# Designing a Nanobody Against a HIT Domain-Containing Protein

We start from a 119-residue nanobody that has no reliably predicted placement on its target, a HIT domain-containing protein from Sar. Every structure and outcome here is computed, and none is confirmed by experiment.

Target: MLGAGVRDTDPPTLFDKIISGEIPAAIVKQDDKMMAFKDINPAGPAHVLIIPKDRNGLTRLGKASVEHKEILGHLMVTAAEISNDKSLGFGDGARIVVNDGPDGGQEVMHLHVHVIGGRAMQWPPG

Starting nanobody: QVKLQESGGGLVQPGGSLRLSCASSVPVNIHYTFGWYRQAPGKQRELVAGITSGGVTFYADSVKGRFTISRDDAKNTVFLQMNSLTTEDTAVYYCNAVRIRGGDFDLYWGQGTQVTVSS

Modelled complex:
């Protein structure tokens, strides 16, 4: 289940622990390539994170290259599906965010897509 | 160091009920998400139920409608009410607590309490 690019000497990330089930998470959708779960510290009435199960070098979006097109497309389609899911508190749009690197406020070096909604989102974002 | 102590396990007949308790050395309504896990012989430990610091609950599909997680903030205790038990619910049940801080986390486990469902 843990992805390629994790070496024996690298410590597991928070998201590796969530994928393994060691850390509790409210999983809302998953398949063999991605997992979506409710954020433990939500930024709105509805807040879901979408992660690839295999990082494959995607510690951050800024590491993406052409070989990541399929997984990135899959994550974005998943975000669209979640943003339309009224049972999760969405339905009239969402803000979809990837925090990339320190200036983007990224704290876990494992690519993750935020879907935030359930309220009107303010502009500017930050 | 967070300390967690489970209690309330035991032997029960199918269709019966048990209530598990997890006594916590930290508040159950601030910073930490608490989870109940179980591990049957020869199986991997699996999430059963969880409750966020803000009171949002979540459940494994196999227990929805039968199990209820709750807490008593004054007593720093998390509960798992288990109804309509079957032999498939036989396992050691563990409490854990996780606090996430900036991409880092603290994770603590209890010692476990045995639940046996047998006729």
């Amino acid at each position: 289940m843990l992805g390629a690019g994790v070496r024996d000497t690298d410590p597991p990330t928070l998201f590796d622990k969530i994928i393994s089930g060691e850390i509790p998470a409210a999983i809302v959708k998953q398949d063999d390539k991605m997992m979506a779960f409710k954020d433990i510290n939500p930024a709105g009435p509805a807040h879901v994170l979408i992660i690839p199960k295999d990082r494959n070098g995607l510690t951050r979006l800024g590491k993406a290259s052409v070989e990541h097109k399929e997984i990135l497309g899959h994550l974005m389609v998943t975000a669209a599906e979640i943003s339309n899911d009224k049972s999760l508190g969405f339905g009239d749009g969402a803000r979809i965010v990837v925090n990339d690197g320190p200036d983007g406020g990224q704290e876990v070096m494992h690519l993750h897509v935020h879907v935030i909604g359930g309220r009107a989102m303010q502009w500017p974002p930050g | 160091q967070v300390k967690l102590q489970e209690s309330g396990g035991g032997l029960v007949q199918p269709g019966g009920s048990l209530r598990l308790s997890c006594a916590s050395s930290v508040p159950v309504n601030i910073h930490y998400t608490f989870g109940w896990y179980r591990q049957a012989p020869g199986k991997q430990r699996e999430l059963v139920a969880g409750i966020t610091s803000g009171g949002v609950t979540f459940y494994a599909d196999s227990v929805k409608g039968r199990f209820t997680i709750s807490r008593d903030d004054a007593k720093n205790t998390v509960f798992l009410q288990m109804n309509s038990l079957t032999t498939e619910d036989t396992a050691v049940y563990y409490c854990n607590a996780v606090r996430i801080r900036g991409g880092d986390f603290d994770l603590y486990w209890g010692q476990g309490t045995q639940v046996t469902v047998s006729s």

Residues are numbered sequentially along each chain, without an antibody numbering scheme. All mutations are in the nanobody, and each design is built on and compared with the baseline, the best design so far.

## 1. Gly102Leu

Problem: How is binding affected by Gly102Leu, in the CDR3 loop?

Solution: Negatively, the prediction says. Leucine adds bulk and restricts a backbone that glycine leaves flexible, but neither design docks convincingly, so contacts cannot explain the loss. The starting design remains the baseline.

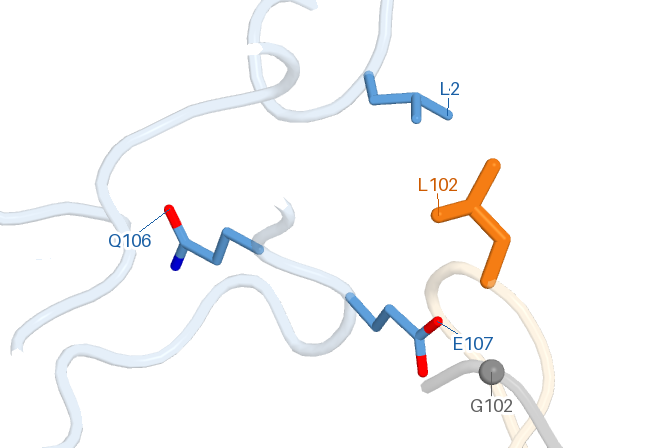
Gly102Leu near target Leu2, Gln106 and Glu107, with the old side chain gray, the new one orange and target residues blue. These views use one predicted model apiece and draw its polar contacts as dashes; a bond that most other predictions lack is treated as absent in the text.

## 2. Phe105Met

Problem: How does Phe105Met, also in CDR3, alter the interaction with the target?

Solution: The predicted interaction is diminished. A rigid aromatic ring gives way to a flexible hydrophobic chain, but with both placements uncertain, we cannot trace the cause. The baseline stands.

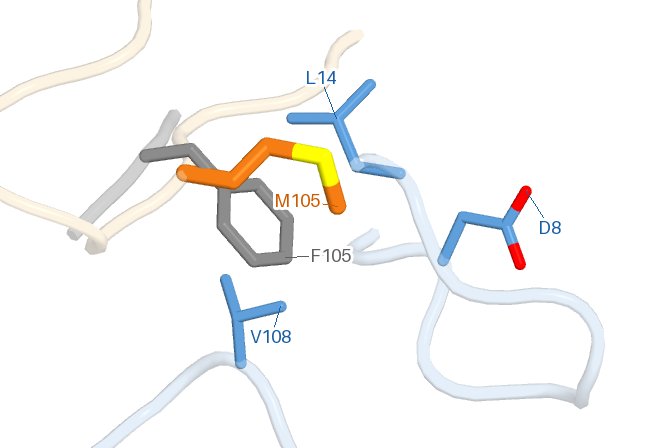
Phe105Met near target Asp8, Leu14 and Val108, with the old binder laid onto the new pose.

## 3. Val98Trp

Problem: What is the expected effect of Val98Trp, near the start of CDR3?

Solution: It is expected to diminish binding. Tryptophan may be too large here, though without a dependable pose for either design that is a guess. We keep valine.

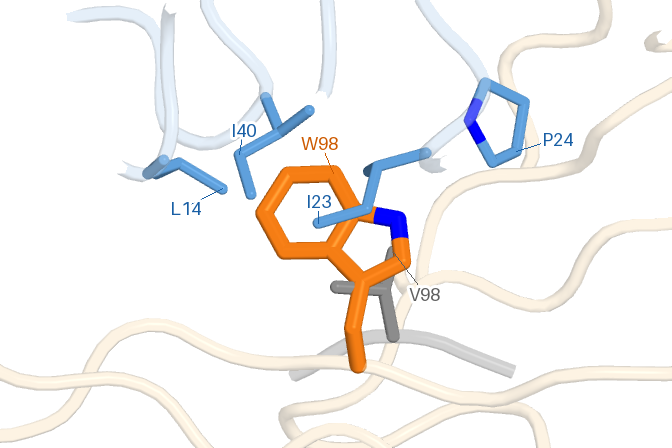
Val98Trp with target Leu14, Ile23, Pro24 and Ile40.

## 4. Phe105Tyr

Problem: How does binding respond to Phe105Tyr?

Solution: Very positively, in the prediction. The nanobody now takes a definite pose, with Tyr105 resting against target Leu14, Lys17 and Ile23. A ring suits these hydrocarbon surfaces, including the lysine's long stem. Phenylalanine has the ring too, so the added hydroxyl presumably matters, perhaps by suiting the polar surroundings of the lysine's tip. This design becomes the baseline.

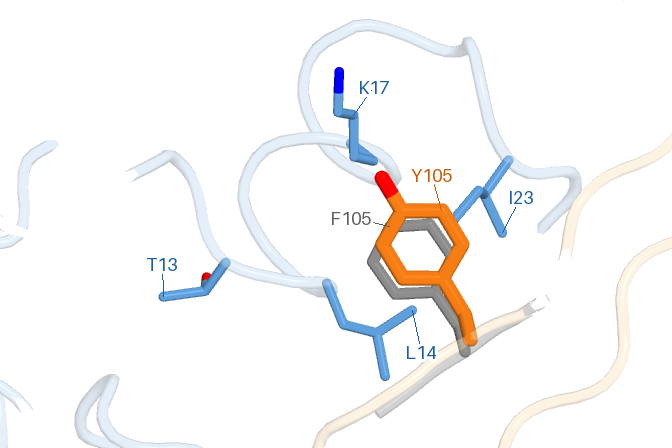
Phe105Tyr with target Thr13, Leu14, Lys17 and Ile23.

## 5. Leu107Pro

Problem: How does Leu107Pro, late in CDR3, alter the interaction?

Solution: The modelled interaction is greatly diminished. Leu107 lies against target Glu22, whereas the proline design loses its clear placement altogether. Proline constrains the backbone and lacks an amide hydrogen, so it may distort the loop that presents binder Tyr105. Leucine stays.

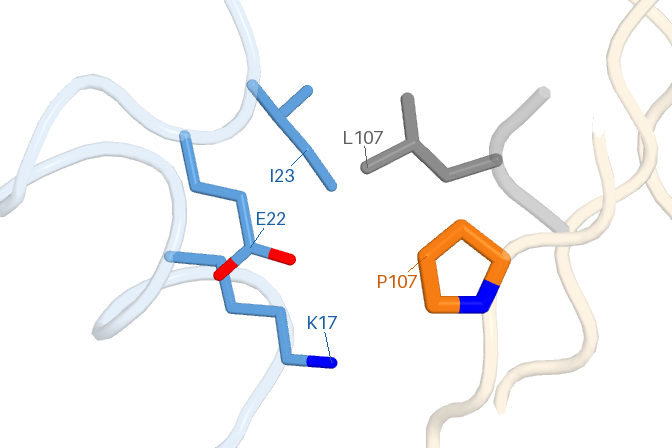
Leu107Pro with target Lys17, Glu22 and Ile23.

## 6. Gly103Ala

Problem: What should we expect from Gly103Ala, in the middle of CDR3?

Solution: It is expected to enhance binding. Glycine only grazes target Leu2, Leu14, Glu107 and Val108, while alanine settles against Val108. Its methyl group plausibly supplies a small hydrophobic contact. We carry Ala103 forward.

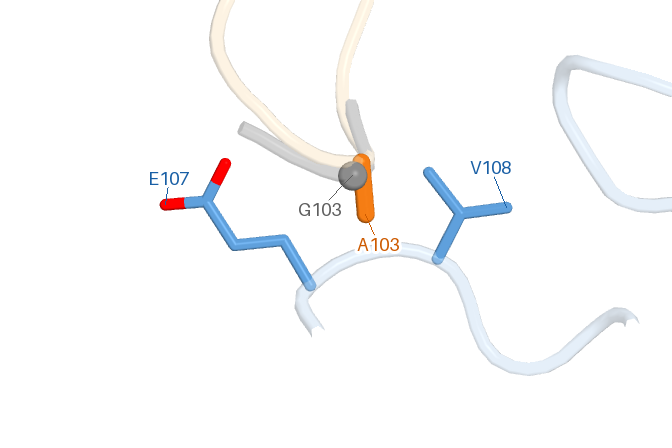
Gly103Ala with target Glu107 and Val108.

## 7. Ala103Phe and Tyr105Asn

Problem: How is binding affected by Ala103Phe together with Tyr105Asn?

Solution: Very negatively, by prediction. In the baseline, Ala103 meets target Val108 and Tyr105 covers target Leu14, Lys17 and Ile23; the new design has no trustworthy pose. Phenylalanine may crowd its site, and small, polar asparagine may be a poor substitute for a ring, but we cannot separate their effects. Neither is kept.

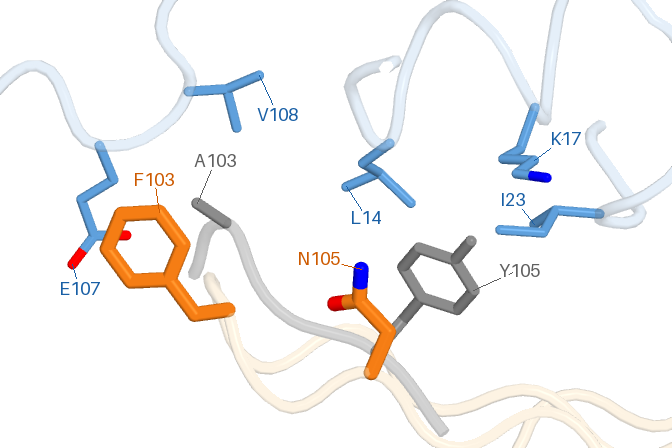
Ala103Phe and Tyr105Asn laid onto the earlier design's pose, with target Leu14, Lys17, Ile23, Glu107 and Val108.

## 8. Val98Leu

Problem: What does Val98Leu do to the interaction?

Solution: The computed interaction is sharply diminished. Val98 nestles against target Ile23 and Pro24, and with leucine the docking becomes uncertain. Leucine is just one carbon larger but branches farther from the backbone. Together with the tryptophan result, this suggests limited room. The baseline holds.

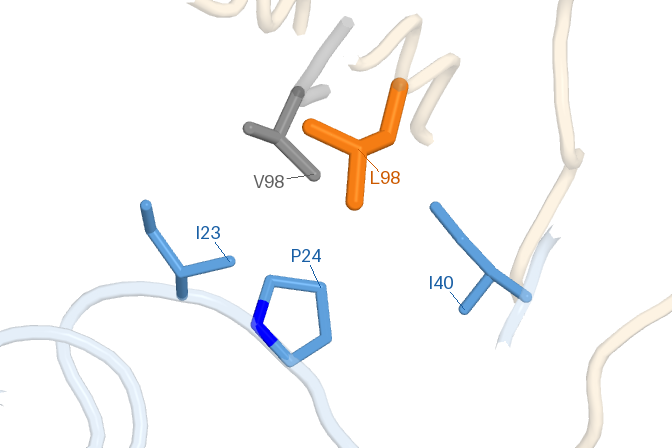
Val98Leu with target Ile23, Pro24 and Ile40.

## 9. Val98Ala

Problem: What is the expected effect of Val98Ala?

Solution: It is expected to weaken binding. Alanine still meets target Ile23 and Pro24, but with two fewer carbons it probably fills the space less completely. Valine outperforms both smaller and larger replacements, and we retain it.

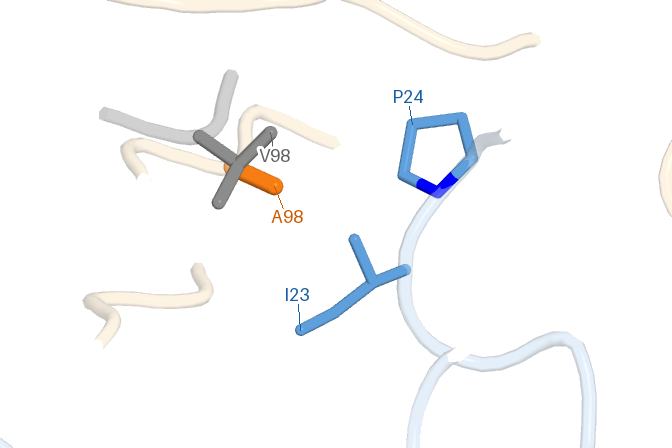
Val98Ala with target Ile23 and Pro24.

## 10. Leu107Val

Problem: How is binding affected by Leu107Val?

Solution: Negatively, as modelled. The side chain's contact shifts from target Glu22 to Ile23. A hydrophobic partner sounds attractive, but leucine's longer reach to the glutamate may be worth more. Leu107 remains.

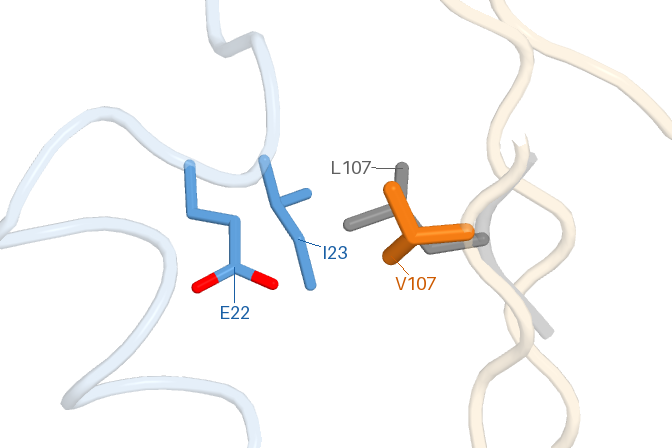
Leu107Val with target Glu22 and Ile23.

## 11. Thr52Tyr and Gly54Asn

Problem: How do Thr52Tyr and Gly54Asn, both in CDR2, alter the interaction?

Solution: The predicted interaction is greatly enhanced. Thr52 merely brushes target Ile40, whereas Tyr52 lies against Ala25, Ala26, Lys38 and Ile40 and hydrogen-bonds to the backbone of Ala26 and Lys38. Position 54 goes from no lasting contact to a light touch on target Ile40 and Pro42.

Tyrosine seems the likelier contributor, since its ring can bury surface while its hydroxyl pairs with backbone groups. The mutations arrive together, however, so that remains an inference. Both enter the baseline.

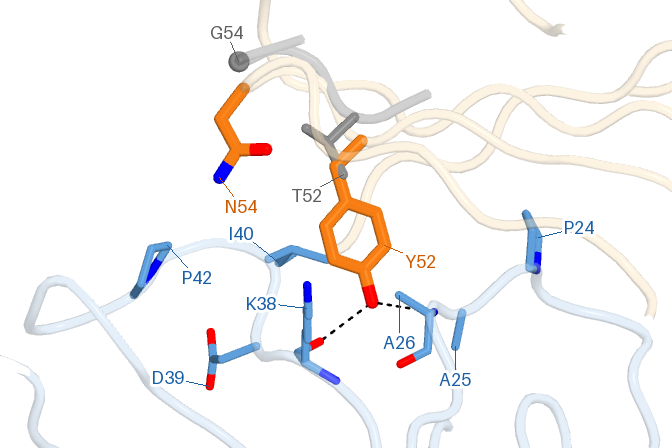
Thr52Tyr and Gly54Asn with target residues including Ala25, Ala26, Lys38, Ile40 and Pro42.

## 12. Gly35Asp

Problem: What should we expect from Gly35Asp, in CDR1?

Solution: It is expected to diminish binding. Aspartate presses on target Pro24, which glycine scarcely reaches, and binder Tyr105 gains a hydrogen bond to target Lys17. But binder Thr33 loses its packing on Pro24, as does binder Leu107 on target Glu22. Those losses, and the cost of placing a charge against a nonpolar ring, may outweigh the gains. We keep glycine.

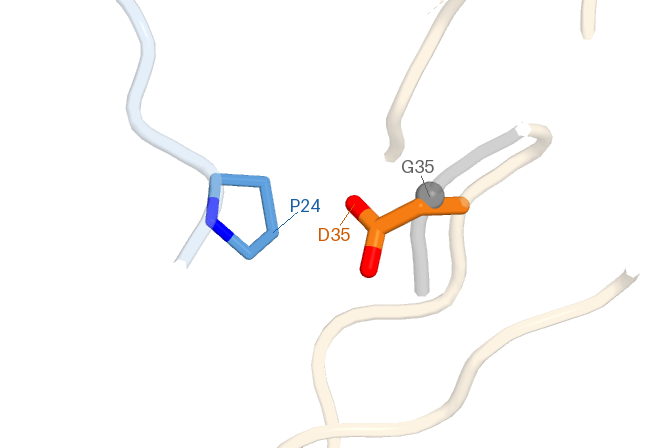
Gly35Asp with target Pro24.

## 13. Ala103Gly

Problem: How does binding respond to Ala103Gly, which restores the original residue?

Solution: Hardly at all, the prediction says. Packing on target Val108 gives way to glancing contacts with Leu14, Glu107 and Val108. Alanine's earlier advantage does not reappear, perhaps because the new CDR2 contacts make it less important. The baseline retains Ala103.

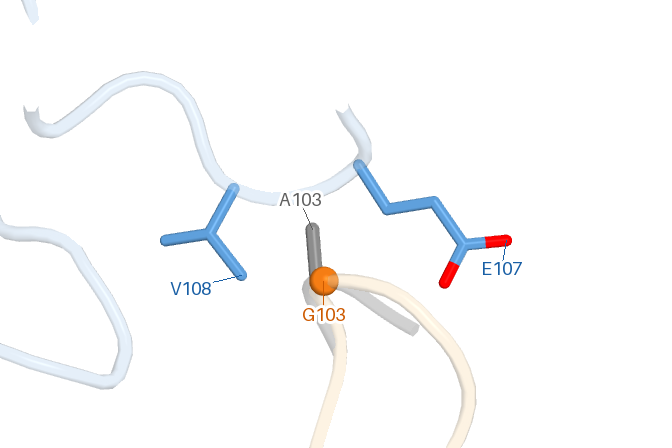
Ala103Gly with target Glu107 and Val108.

## 14. Asn54Lys

Problem: How does Asn54Lys alter the interaction?

Solution: It leaves the computed interaction essentially unaltered. Asparagine skims target Ile40 and Pro42, and lysine skims Ile40 and Asn41. Tolerance of a longer, charged side chain suggests a position at the rim of the interface. Asn54 stays.

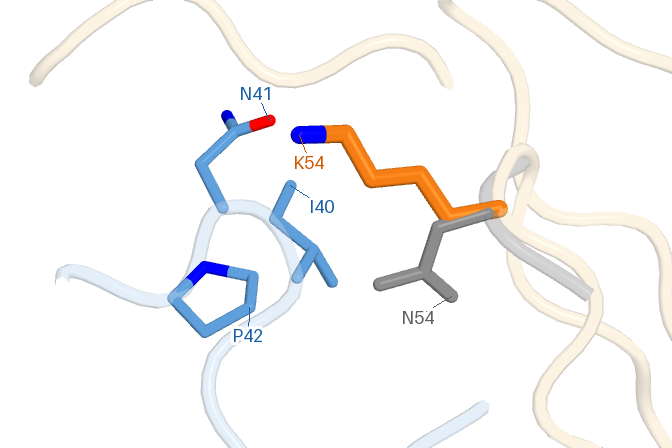
Asn54Lys with target Ile40, Asn41 and Pro42.

## 15. Val98Leu and Ile100Lys

Problem: What is the expected effect of combining Val98Leu and Ile100Lys in CDR3?

Solution: The pair is expected to diminish binding. Leu98 keeps valine's contacts with target Ile23 and Pro24. Lys100 keeps isoleucine's contacts with target Leu14 and Ile40 and adds a salt bridge to target Glu107. Meanwhile, binder Leu107 loses its packing on target Glu22.

Leucine is a suspect, given its result alone, but the baseline has changed since then, so we cannot tell whether lysine helps or hurts. Neither mutation is kept.

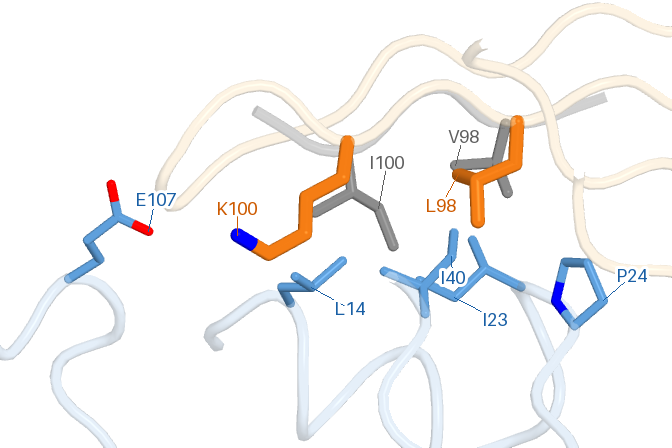
Val98Leu and Ile100Lys with target Leu14, Ile23, Pro24, Ile40 and Glu107.

## What this target wants from a binder

The best design carries Thr52Tyr, Gly54Asn, Gly103Ala and Phe105Tyr. Its interface is confidently modelled, and it is predicted to bind far better than the starting nanobody.

Final nanobody: QVKLQESGGGLVQPGGSLRLSCASSVPVNIHYTFGWYRQAPGKQRELVAGIYSNGVTFYADSVKGRFTISRDDAKNTVFLQMNSLTTEDTAVYYCNAVRIRGADYDLYWGQGTQVTVSS

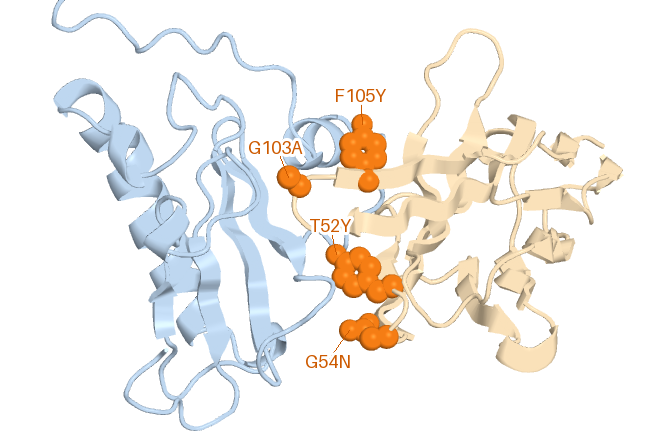
The whole final complex, with the target pale blue, the binder pale orange and the side chains that differ from the start as orange spheres.

The predictions favor two tyrosines, each introduced in a design with a large gain. Tyr105 covers target Leu14 and Lys17, on a helix, and nearby Ile23. Tyr52 combines packing with hydrogen bonds to the target backbone at Ala26 and Lys38.

They also favor well-fitted aliphatic side chains in CDR3: Val98 against target Ile23 and Pro24, and Leu107 against target Glu22. Binder Ile100 meets target Leu14 and Ile40, though it is never varied alone. Position 103 does well with alanine or, in the final setting, glycine, and position 54 accepts asparagine or lysine.

Several untested binder residues help enclose the target loop from Gly21 to Ala26. Thr33, Leu47 and Phe58 gather around target Pro24, while Tyr37 hydrogen-bonds to the target backbone at Gly21 and Glu22, and Asn96 does so at Glu22.

The predictions discourage resizing Val98, putting proline or valine at 107, giving up the ring at 105, and placing aspartate at 35. They favor preserving the existing packing, since the designs that gain a hydrogen bond or salt bridge while losing some of it fare worse.